# Side-chain requirements for a minibinder against a PilZ domain

A surface that mixes charged side chains, exposed backbone and nonpolar patches poses a chemical problem: a binder must cover the greasy parts while compensating the polar groups it deprives of water. The site considered here, on a PilZ domain-containing protein from Actinoplanes, spreads that mixture across strands, loops and a helical region. No experimental measurements enter this account; structures and binding effects alike are computational predictions.

Target sequence: MADEARLQISEFTHLSYGSLTCTVRCLAGVVRVGDRVRLRSAASGSMAGGLTVSQIWRYGDVPFIDLGMTARVTVTSAPAIEVAAIKRAAEGTPAGQWHRLGFQLVADPGAL

Starting 80-residue minibinder: EDVFERAIRIARRVDPSLRLVIAKRYNIPEFPNGAAAVLRSGELSLELAYNERFGLKVYYFNPDERELAERVVRRLEREL

Predicted complex (target, then binder):
């Protein structure tokens, strides 16, 4: 029995084809640097898979976060991230309201 | 009562509707004698994080929580 890792996203502070940085709160499980995650949204479902957590930042670099913790998380991807799909999922929503769109990073157990 | 527990009590005096919904302690080299708490009022929530290395921090998650977080920080600065 293990809780699936889930991070709620309040905003993206960097969006690029190779990486995403976002402000998150851990809703379940534990996320460690090196973990594989996928991006999903309430409206669009899975939007990007096979992402690797490369950095977790609180007062400095930390090796993990778990339930209740807030952090800035960077994930990287070797395949290009479809940034336009993320922007389409948020179309019509001001950046200050993106926390309401249900973007999450979730564990990606089948990616490897 | 340690600094972390006192911080929770002070935050709840700022807004009595804040409820403690998560509290955890951990002791690892990166976060010695560490603790984290989540306090929630309706849809607003704050995290109070403590460890001996970095002290006490208040985190908010979204922009709607900023004013509450700032009120809590000001009170903590006065009382801790």
């Amino acid at each position: 029995m293990a809780d699936e890792a889930r991070l709620q996203i309040s905003e993206f502070t960097h969006l690029s084809y190779g990486s995403l940085t976002c402000t998150v709160r851990c809703l379940a499980g534990v996320v460690r640097v090196g973990d594989r995650v996928r991006l999903r949204s309430a409206a669009s479902g899975s939007m990007a898979g096979g992402l690797t957590v490369s950095q977790i930042w609180r007062y400095g670099d930390v090796p993990f976060i778990d339930l209740g913790m807030t952090a800035r998380v960077t994930v990287t991807s070797a395949p290009a991230i479809e940034v336009a799909a993320i922007k389409r999922a948020a179309e019509g929503t001001p950046a200050g309201q993106w926390h309401r769109l249900g973007f999450q990073l979730v564990a990606d157990p089948g990616a490897l | 009562e340690d600094v972390f527990e006192r911080a929770i009590r002070i935050a709840r005096r700022v807004d009595p509707s804040l409820r403690l919904v998560i509290a955890k302690r951990y002791n690892i080299p990166e976060f010695p004698n560490g603790a984290a708490a989540v306090l929630r009022s309706g849809e607003l929530s704050l995290e109070l994080a403590y460890n001996e290395r970095f002290g006490l921090k208040v985190y908010y998650f979204n922009p709607d929580e900023r004013e509450l977080a700032e009120r809590v920080v000001r009170r903590l600065e006065r009382e801790l």

Each mutant is made from the running best, initially this starting design, and compared with it. All substitutions are in the binder.

## 1. Phe31Met and Phe54His

Binder Phe31, in a loop, rests against target Val62, and binder Phe54, on strand 4, against target Tyr59. Incorporating Phe31Met and Phe54His is predicted to boost affinity, and both are carried forward. The methionine reaches target Tyr59, Val62 and Phe64, while the histidine keeps its packing and hydrogen-bonds to the target Tyr59 backbone. Either the flexible chain or the added polar group could be responsible.

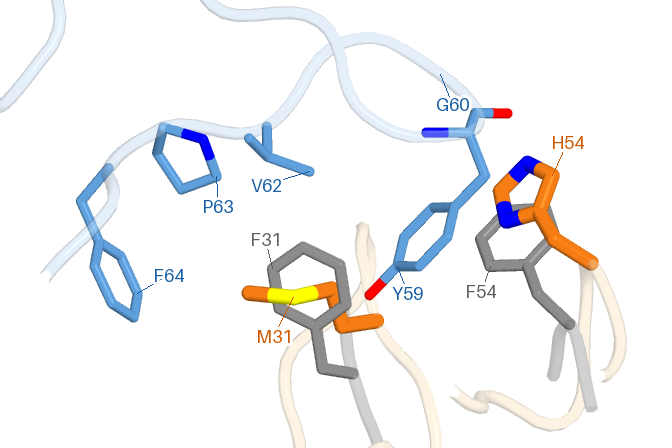
Phe31Met and Phe54His near target Tyr59, Val62 and Phe64, with old side chains gray, new ones orange and target residues blue. In every panel, a dashed line is a polar contact in that particular model; the text counts only contacts that most of the models share.

## 2. Ser45Phe, Lys57Arg and Glu65Tyr

Binder Ser45 (strand 3) grazes target Arg25, binder Lys57 (strand 4) meets target Tyr59, and binder Glu65 (helix 2) forms a salt bridge with target Arg25. The computed verdict on these substitutions is a loss. The phenylalanine and arginine pack against the same partners, but the salt bridge disappears, as does binder Phe61's backbone bond to target Ser10. Added bulk may displace this edge of the interface.

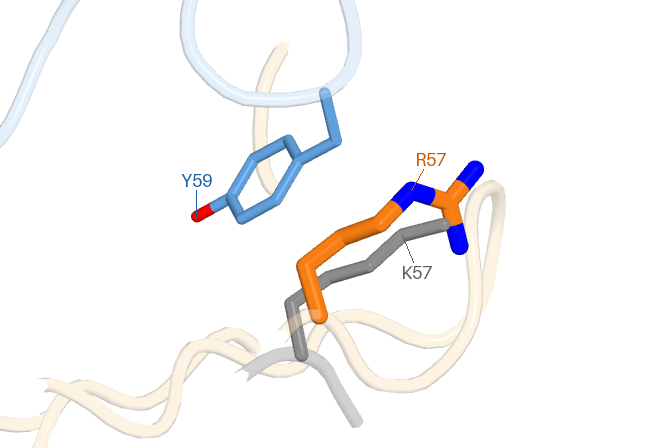
Lys57Arg beside target Tyr59.

## 3. Glu30Asp and Glu47Val

Binder Glu30, in a loop, lies against target Val62 and Pro63. Binder Glu47, on strand 3, pairs with target Arg58, touches target Met69 and hydrogen-bonds to the target Thr70 backbone. With both substitutions in place, predicted binding is far weaker than for the running best. No reliable binding geometry emerges. Valine can make neither polar interaction, a plausible cause, though the shortened loop residue may contribute.

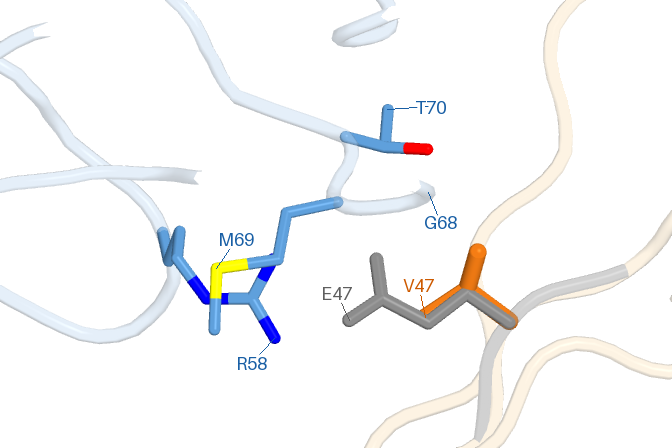
Glu47Val superimposed on the earlier design's pose, near target Arg58, Met69 and Thr70.

## 4. Glu30Asp and Glu47Arg

The same two glutamates, facing target Val62 and Arg58 respectively, now become aspartate and arginine. Thus modified, the binder's predicted affinity falls sharply, and its placement is uncertain. A positive charge facing target Arg58 would probably be repelled, but Glu30Asp again prevents a clean attribution.

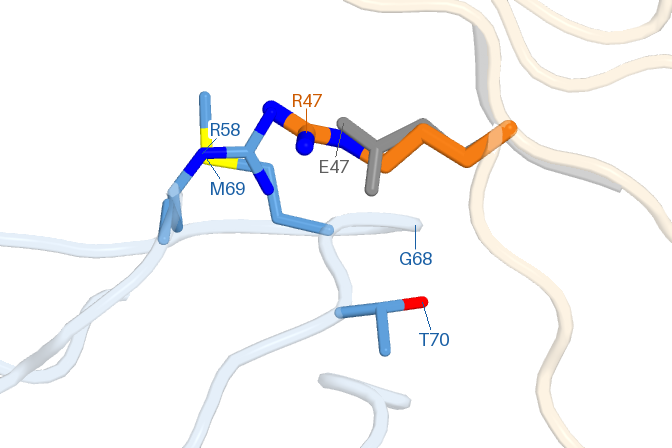
Glu47Arg superimposed on the earlier design's pose, near target Arg58, Met69 and Thr70.

## 5. Glu47Asp and Lys57Pro

The acid paired with target Arg58 is shortened, and the lysine touching target Tyr59 becomes proline. As a result, predicted affinity is neither gained nor lost, and the running best stands. The aspartate gives up target Met69 but keeps both polar interactions, and the proline still touches target Tyr59. In this setting, a shorter carboxylate appears adequate.

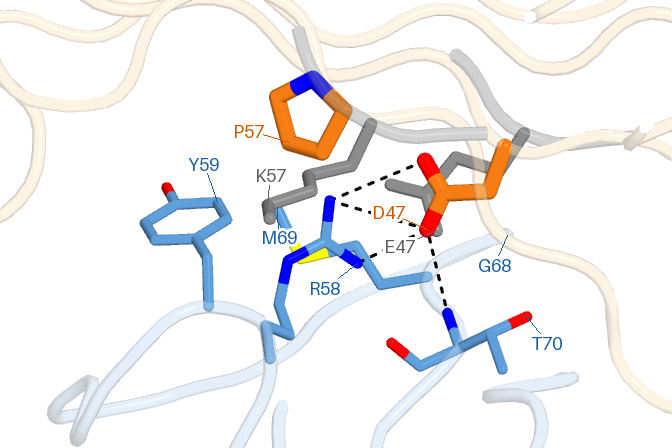
Glu47Asp and Lys57Pro with target Arg58, Tyr59, Met69 and Thr70.

## 6. Phe61Gly

Binder Phe61, in a loop, spreads across target Gln8, Ile9, Ser10, Val24 and Arg25. The predicted outcome of Phe61Gly is essentially no change, and it is not adopted here. All of that packing vanishes, while the backbone hydrogen bond to target Ser10 survives. A side chain can evidently touch many residues yet offer little net benefit.

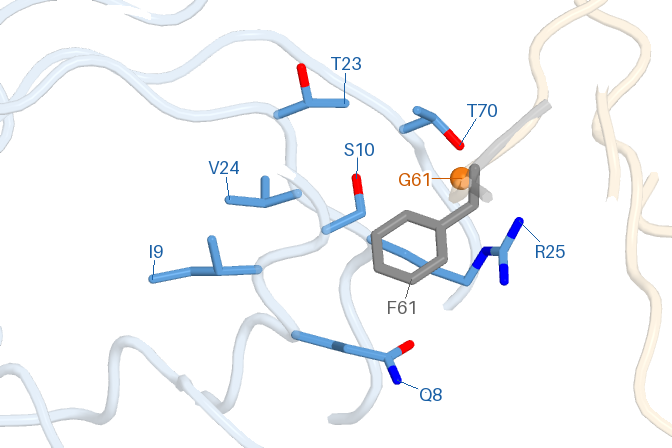
Phe61Gly with target Gln8, Ile9, Ser10, Val24 and Arg25.

## 7. Glu47Phe, Phe61Tyr and Asp64Glu

Binder Glu47 pairs with target Arg58, binder Phe61 covers the patch around target Ser10, and binder Asp64, on helix 2, pairs with target Arg100. Incorporating the three substitutions is expected to reduce affinity greatly. The complex cannot be modelled with confidence. Replacing the position 47 carboxylate with a bulky ring is the likeliest cause, although it is not isolated.

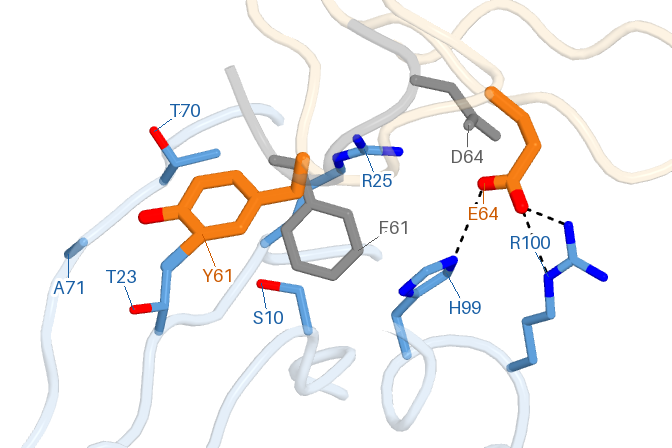
Phe61Tyr and Asp64Glu with target Ser10, Arg25, His99 and Arg100.

## 8. Ile28Val and Tyr59Glu

Binder Ile28, in a loop, touches target Pro63. The binder's own Tyr59, on strand 4, lies against target Arg58 and Thr70 and hydrogen-bonds to the backbone of target Arg58 and Tyr59. The computed verdict on this pair is a loss. No dependable contacts are available to explain it, though both substitutions remove nonpolar surface.

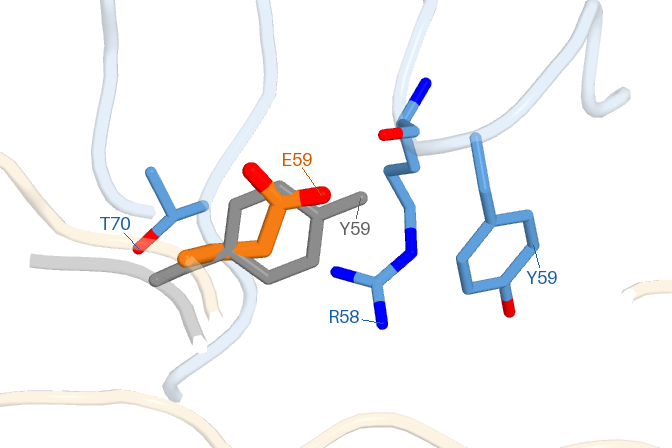
Tyr59Glu with target Arg58, Tyr59 and Thr70.

## 9. Ile22Thr, His54Leu and Phe61His

Binder Ile22, on strand 1, contacts target Leu67, while binder His54 and Phe61 engage target Tyr59 and the Ser10 patch, respectively. With these substitutions in place, modelled binding is weaker than for the running best. The threonine scarcely reaches target Leu67, and the leucine loses the hydrogen bond to target Tyr59. A new bond from binder His61 to the target Gln8 backbone apparently does not compensate.

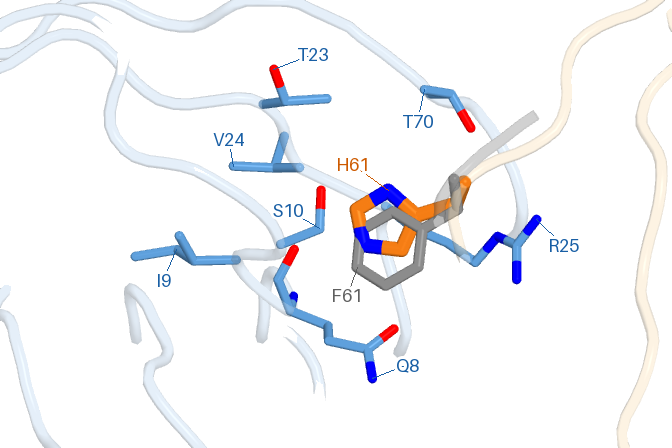
Phe61His with target Gln8, Ser10, Thr23, Val24 and Arg25.

## 10. Glu65Asp

Through Glu65Asp, the helix 2 acid paired with target Arg25 is shortened, and predicted affinity holds steady. The substitution is not retained. The aspartate makes no lasting target contact, which suggests that this salt bridge is dispensable, perhaps because water solvates the separated charges about as well.

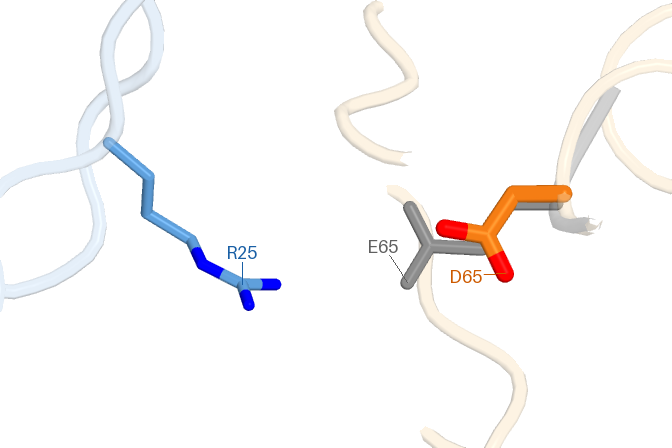
Glu65Asp with target Arg25.

## 11. Glu30Leu, Phe61Tyr and Asn62Asp

The binder's loop residues Glu30, Phe61 and Asn62 touch, respectively, target Val62 and Pro63, the target Ser10 patch, and target His99. As a result of their substitution, much predicted affinity is lost. No trustworthy arrangement is found, so the cause is unresolved. Phe61Tyr and changes at position 30 both recur in large losses, but never alone.

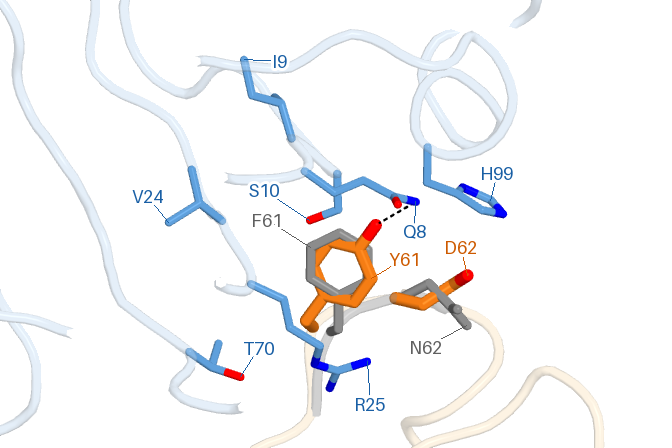
Phe61Tyr and Asn62Asp with target Ser10, Arg25 and His99.

## 12. Met31Arg and Glu47Asp

Binder Met31 nestles among target Tyr59, Val62 and Phe64, and binder Glu47 pairs with target Arg58. The predicted outcome of these substitutions is a large loss, with no well-defined complex. Because Glu47Asp is tolerated in mutant 5, suspicion falls on placing charged arginine in a largely nonpolar patch, possibly compounded by the shorter acid.

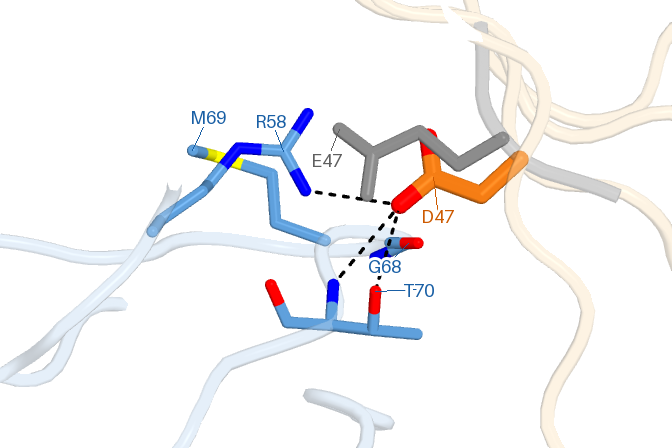
Glu47Asp with target Arg58, Met69 and Thr70.

## 13. Tyr59Phe

Binder Tyr59 hydrogen-bonds to the target backbone while lying against target Arg58 and Thr70. Incorporating Tyr59Phe, which removes only the hydroxyl, is predicted to boost affinity, giving a new running best. The hydrogen bonds go, but the ring now also packs against target Tyr59. The hydroxyl may have cost more in desolvation or constrained geometry than its bonds repaid.

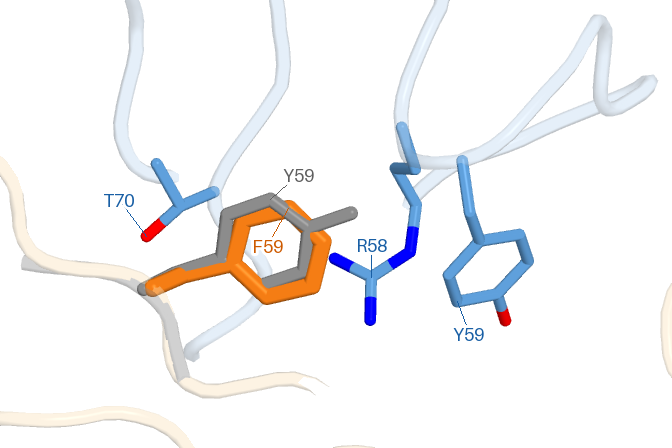
Tyr59Phe with target Arg58, Tyr59 and Thr70.

## 14. Glu30Ala, Phe61Gly and Pro63Ala

Binder Glu30 touches target Val62 and Pro63, binder Phe61 covers the target Ser10 patch, and binder Pro63, on helix 2, meets target Gly96. The computed verdict on trimming all three is a loss. Binder Ala30 retains only target Val62, the glycine keeps only its backbone bond, and binder Ala63 hardly reaches target Gly96. Since Phe61Gly alone is neutral, position 30 or the cumulative loss of packing may be responsible.

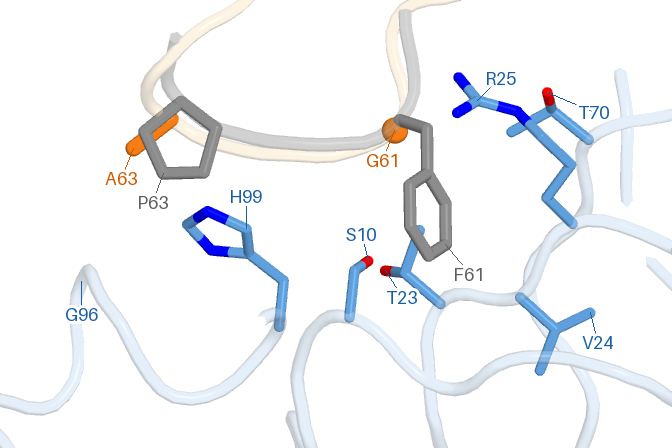
Phe61Gly and Pro63Ala with target Ser10, Arg25, Gly96 and His99.

## 15. Glu47Asp and Ala49Val

On strand 3, binder Glu47 engages target Arg58, Met69 and Thr70, and binder Ala49 brushes target Arg58 and Tyr59. With both substitutions in place, predicted binding is far weaker than for the running best. The aspartate keeps its polar bonds and the valine meets target Tyr59, but binder positions 26 and 47 lose target Met69, and binder Arg40 approaches target Arg25. The branched valine, together with the shorter acid, may shift the sheet and bring these like charges together.

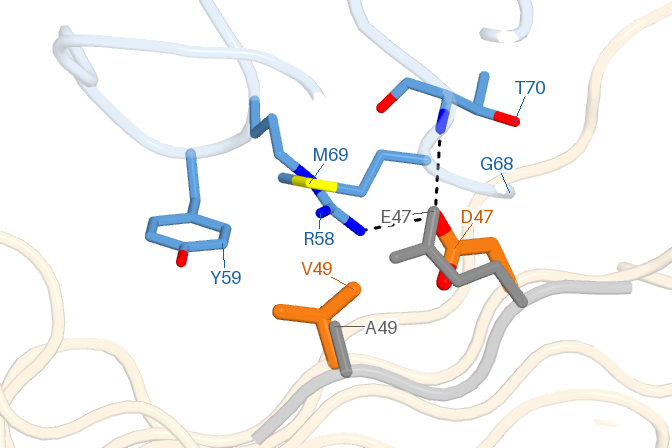
Glu47Asp and Ala49Val with target Arg58, Tyr59, Met69 and Thr70.

## 16. Phe59Lys and Asp64Gly

Binder Phe59 lies against target Arg58, Tyr59 and Thr70, while binder Asp64 bonds to target His99 and Arg100. When both are substituted, predicted affinity falls. The lysine hydrogen-bonds to the target Arg58 backbone but packs only against target Thr70, and the glycine has no stable partner. Losing either the ring or the acid could account for this.

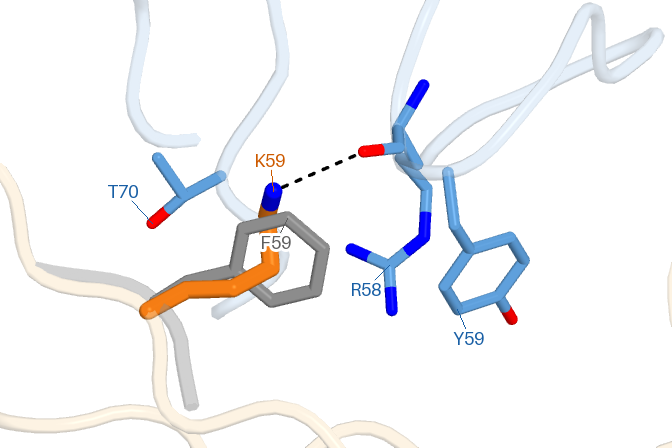
Phe59Lys with target Arg58, Tyr59 and Thr70.

## 17. Ala36Ser and His54Tyr

Binder Ala36, on strand 2, has no persistent contact, and binder His54 rests on target Tyr59. As a result of these substitutions, computed affinity is neither gained nor lost, and the running best stands. The serine grazes target Met69 and the tyrosine preserves the packing, so one ring seems able to replace the other.

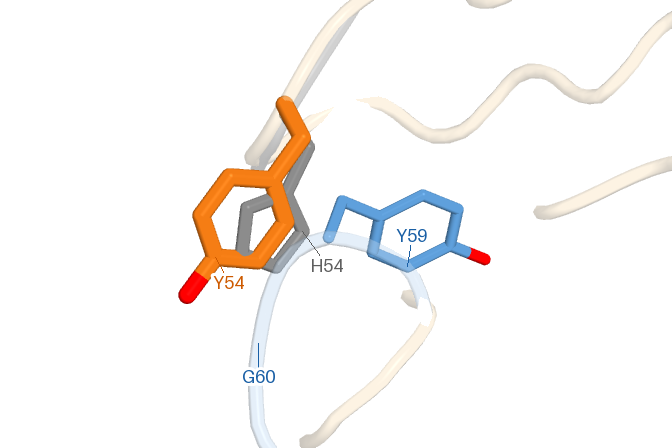
His54Tyr with target Tyr59 and Gly60.

## 18. Ala36Ser, Val38Leu and Phe61Gly

On strand 2, binder Ala36 lacks a steady partner and binder Val38 touches target Gly68; binder Phe61 covers the target Ser10 patch. The predicted outcome is an improvement, and all three substitutions are kept. The leucine additionally reaches target Arg25, the serine brushes target Arg58 and Met69, and the glycine keeps its backbone bond. Since the other two appear in neutral mutants, Val38Leu is a plausible contributor, but it is not tested alone.

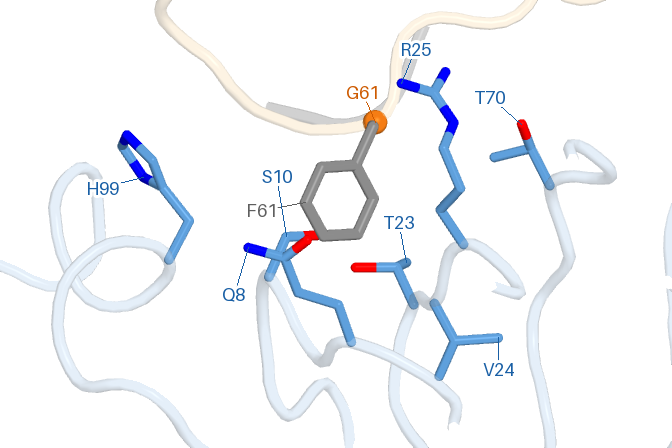
Phe61Gly with target Gln8, Ser10, Val24 and Arg25.

## 19. Ser45Ala and Pro63Ala

Binder Ser45 lightly touches target Arg25, and binder Pro63 now rests on target Gly96 and His99. Incorporating the two alanines is predicted to boost affinity, and both are retained. Binder Ala45 makes a backbone hydrogen bond to target Arg25, whereas binder Ala63 only skims its partners and binder Leu38 loses target Arg25. A closer backbone fit may outweigh the lost packing, but the contacts do not settle this.

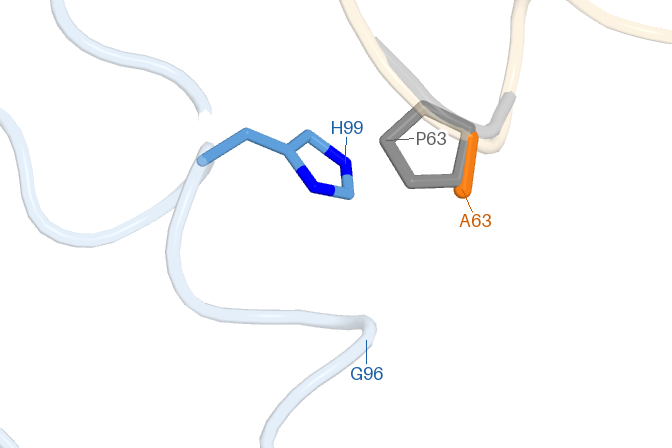
Pro63Ala with target Gly96 and His99.

## The resulting design and what the target favors

Mutant 19 is the best overall, with a confidently modelled interface and far better predicted binding than the start. It carries Phe31Met, Ala36Ser, Val38Leu, Ser45Ala, Phe54His, Tyr59Phe, Phe61Gly and Pro63Ala.

Final sequence: EDVFERAIRIARRVDPSLRLVIAKRYNIPEMPNGASALLRSGELALELAYNERHGLKVFYGNADERELAERVVRRLEREL

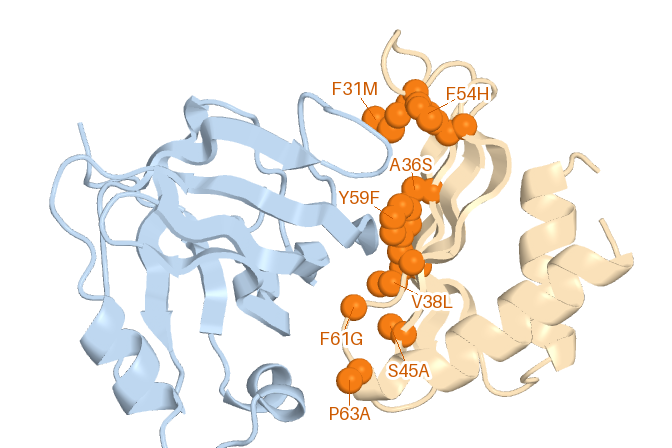
The final complex, with the target pale blue, the binder pale orange and side chains that differ from the start as orange spheres.

The predictions favor an interface centered on target Arg58, Tyr59, Met69 and Thr70. Binder position 47 calls for a carboxylate, preferably glutamate, since aspartate is tolerated in only one of three combinations. Binder position 59 favors phenylalanine, the only improvement isolated to one substitution. Around target Tyr59, methionine at binder position 31 and histidine or tyrosine at 54 are suitable. Binder Ile22, Glu30 and Asp64 seem worth keeping, although the evidence comes from combined substitutions.

Elsewhere in the binder, the predictions accommodate leucine at 38 and small residues at 45, 61 and 63, with 45 and 61 bonding through their backbones. They disfavor combinations that remove the acid at 47, place a charge at 31 or 59, or add bulk at 45 or 49.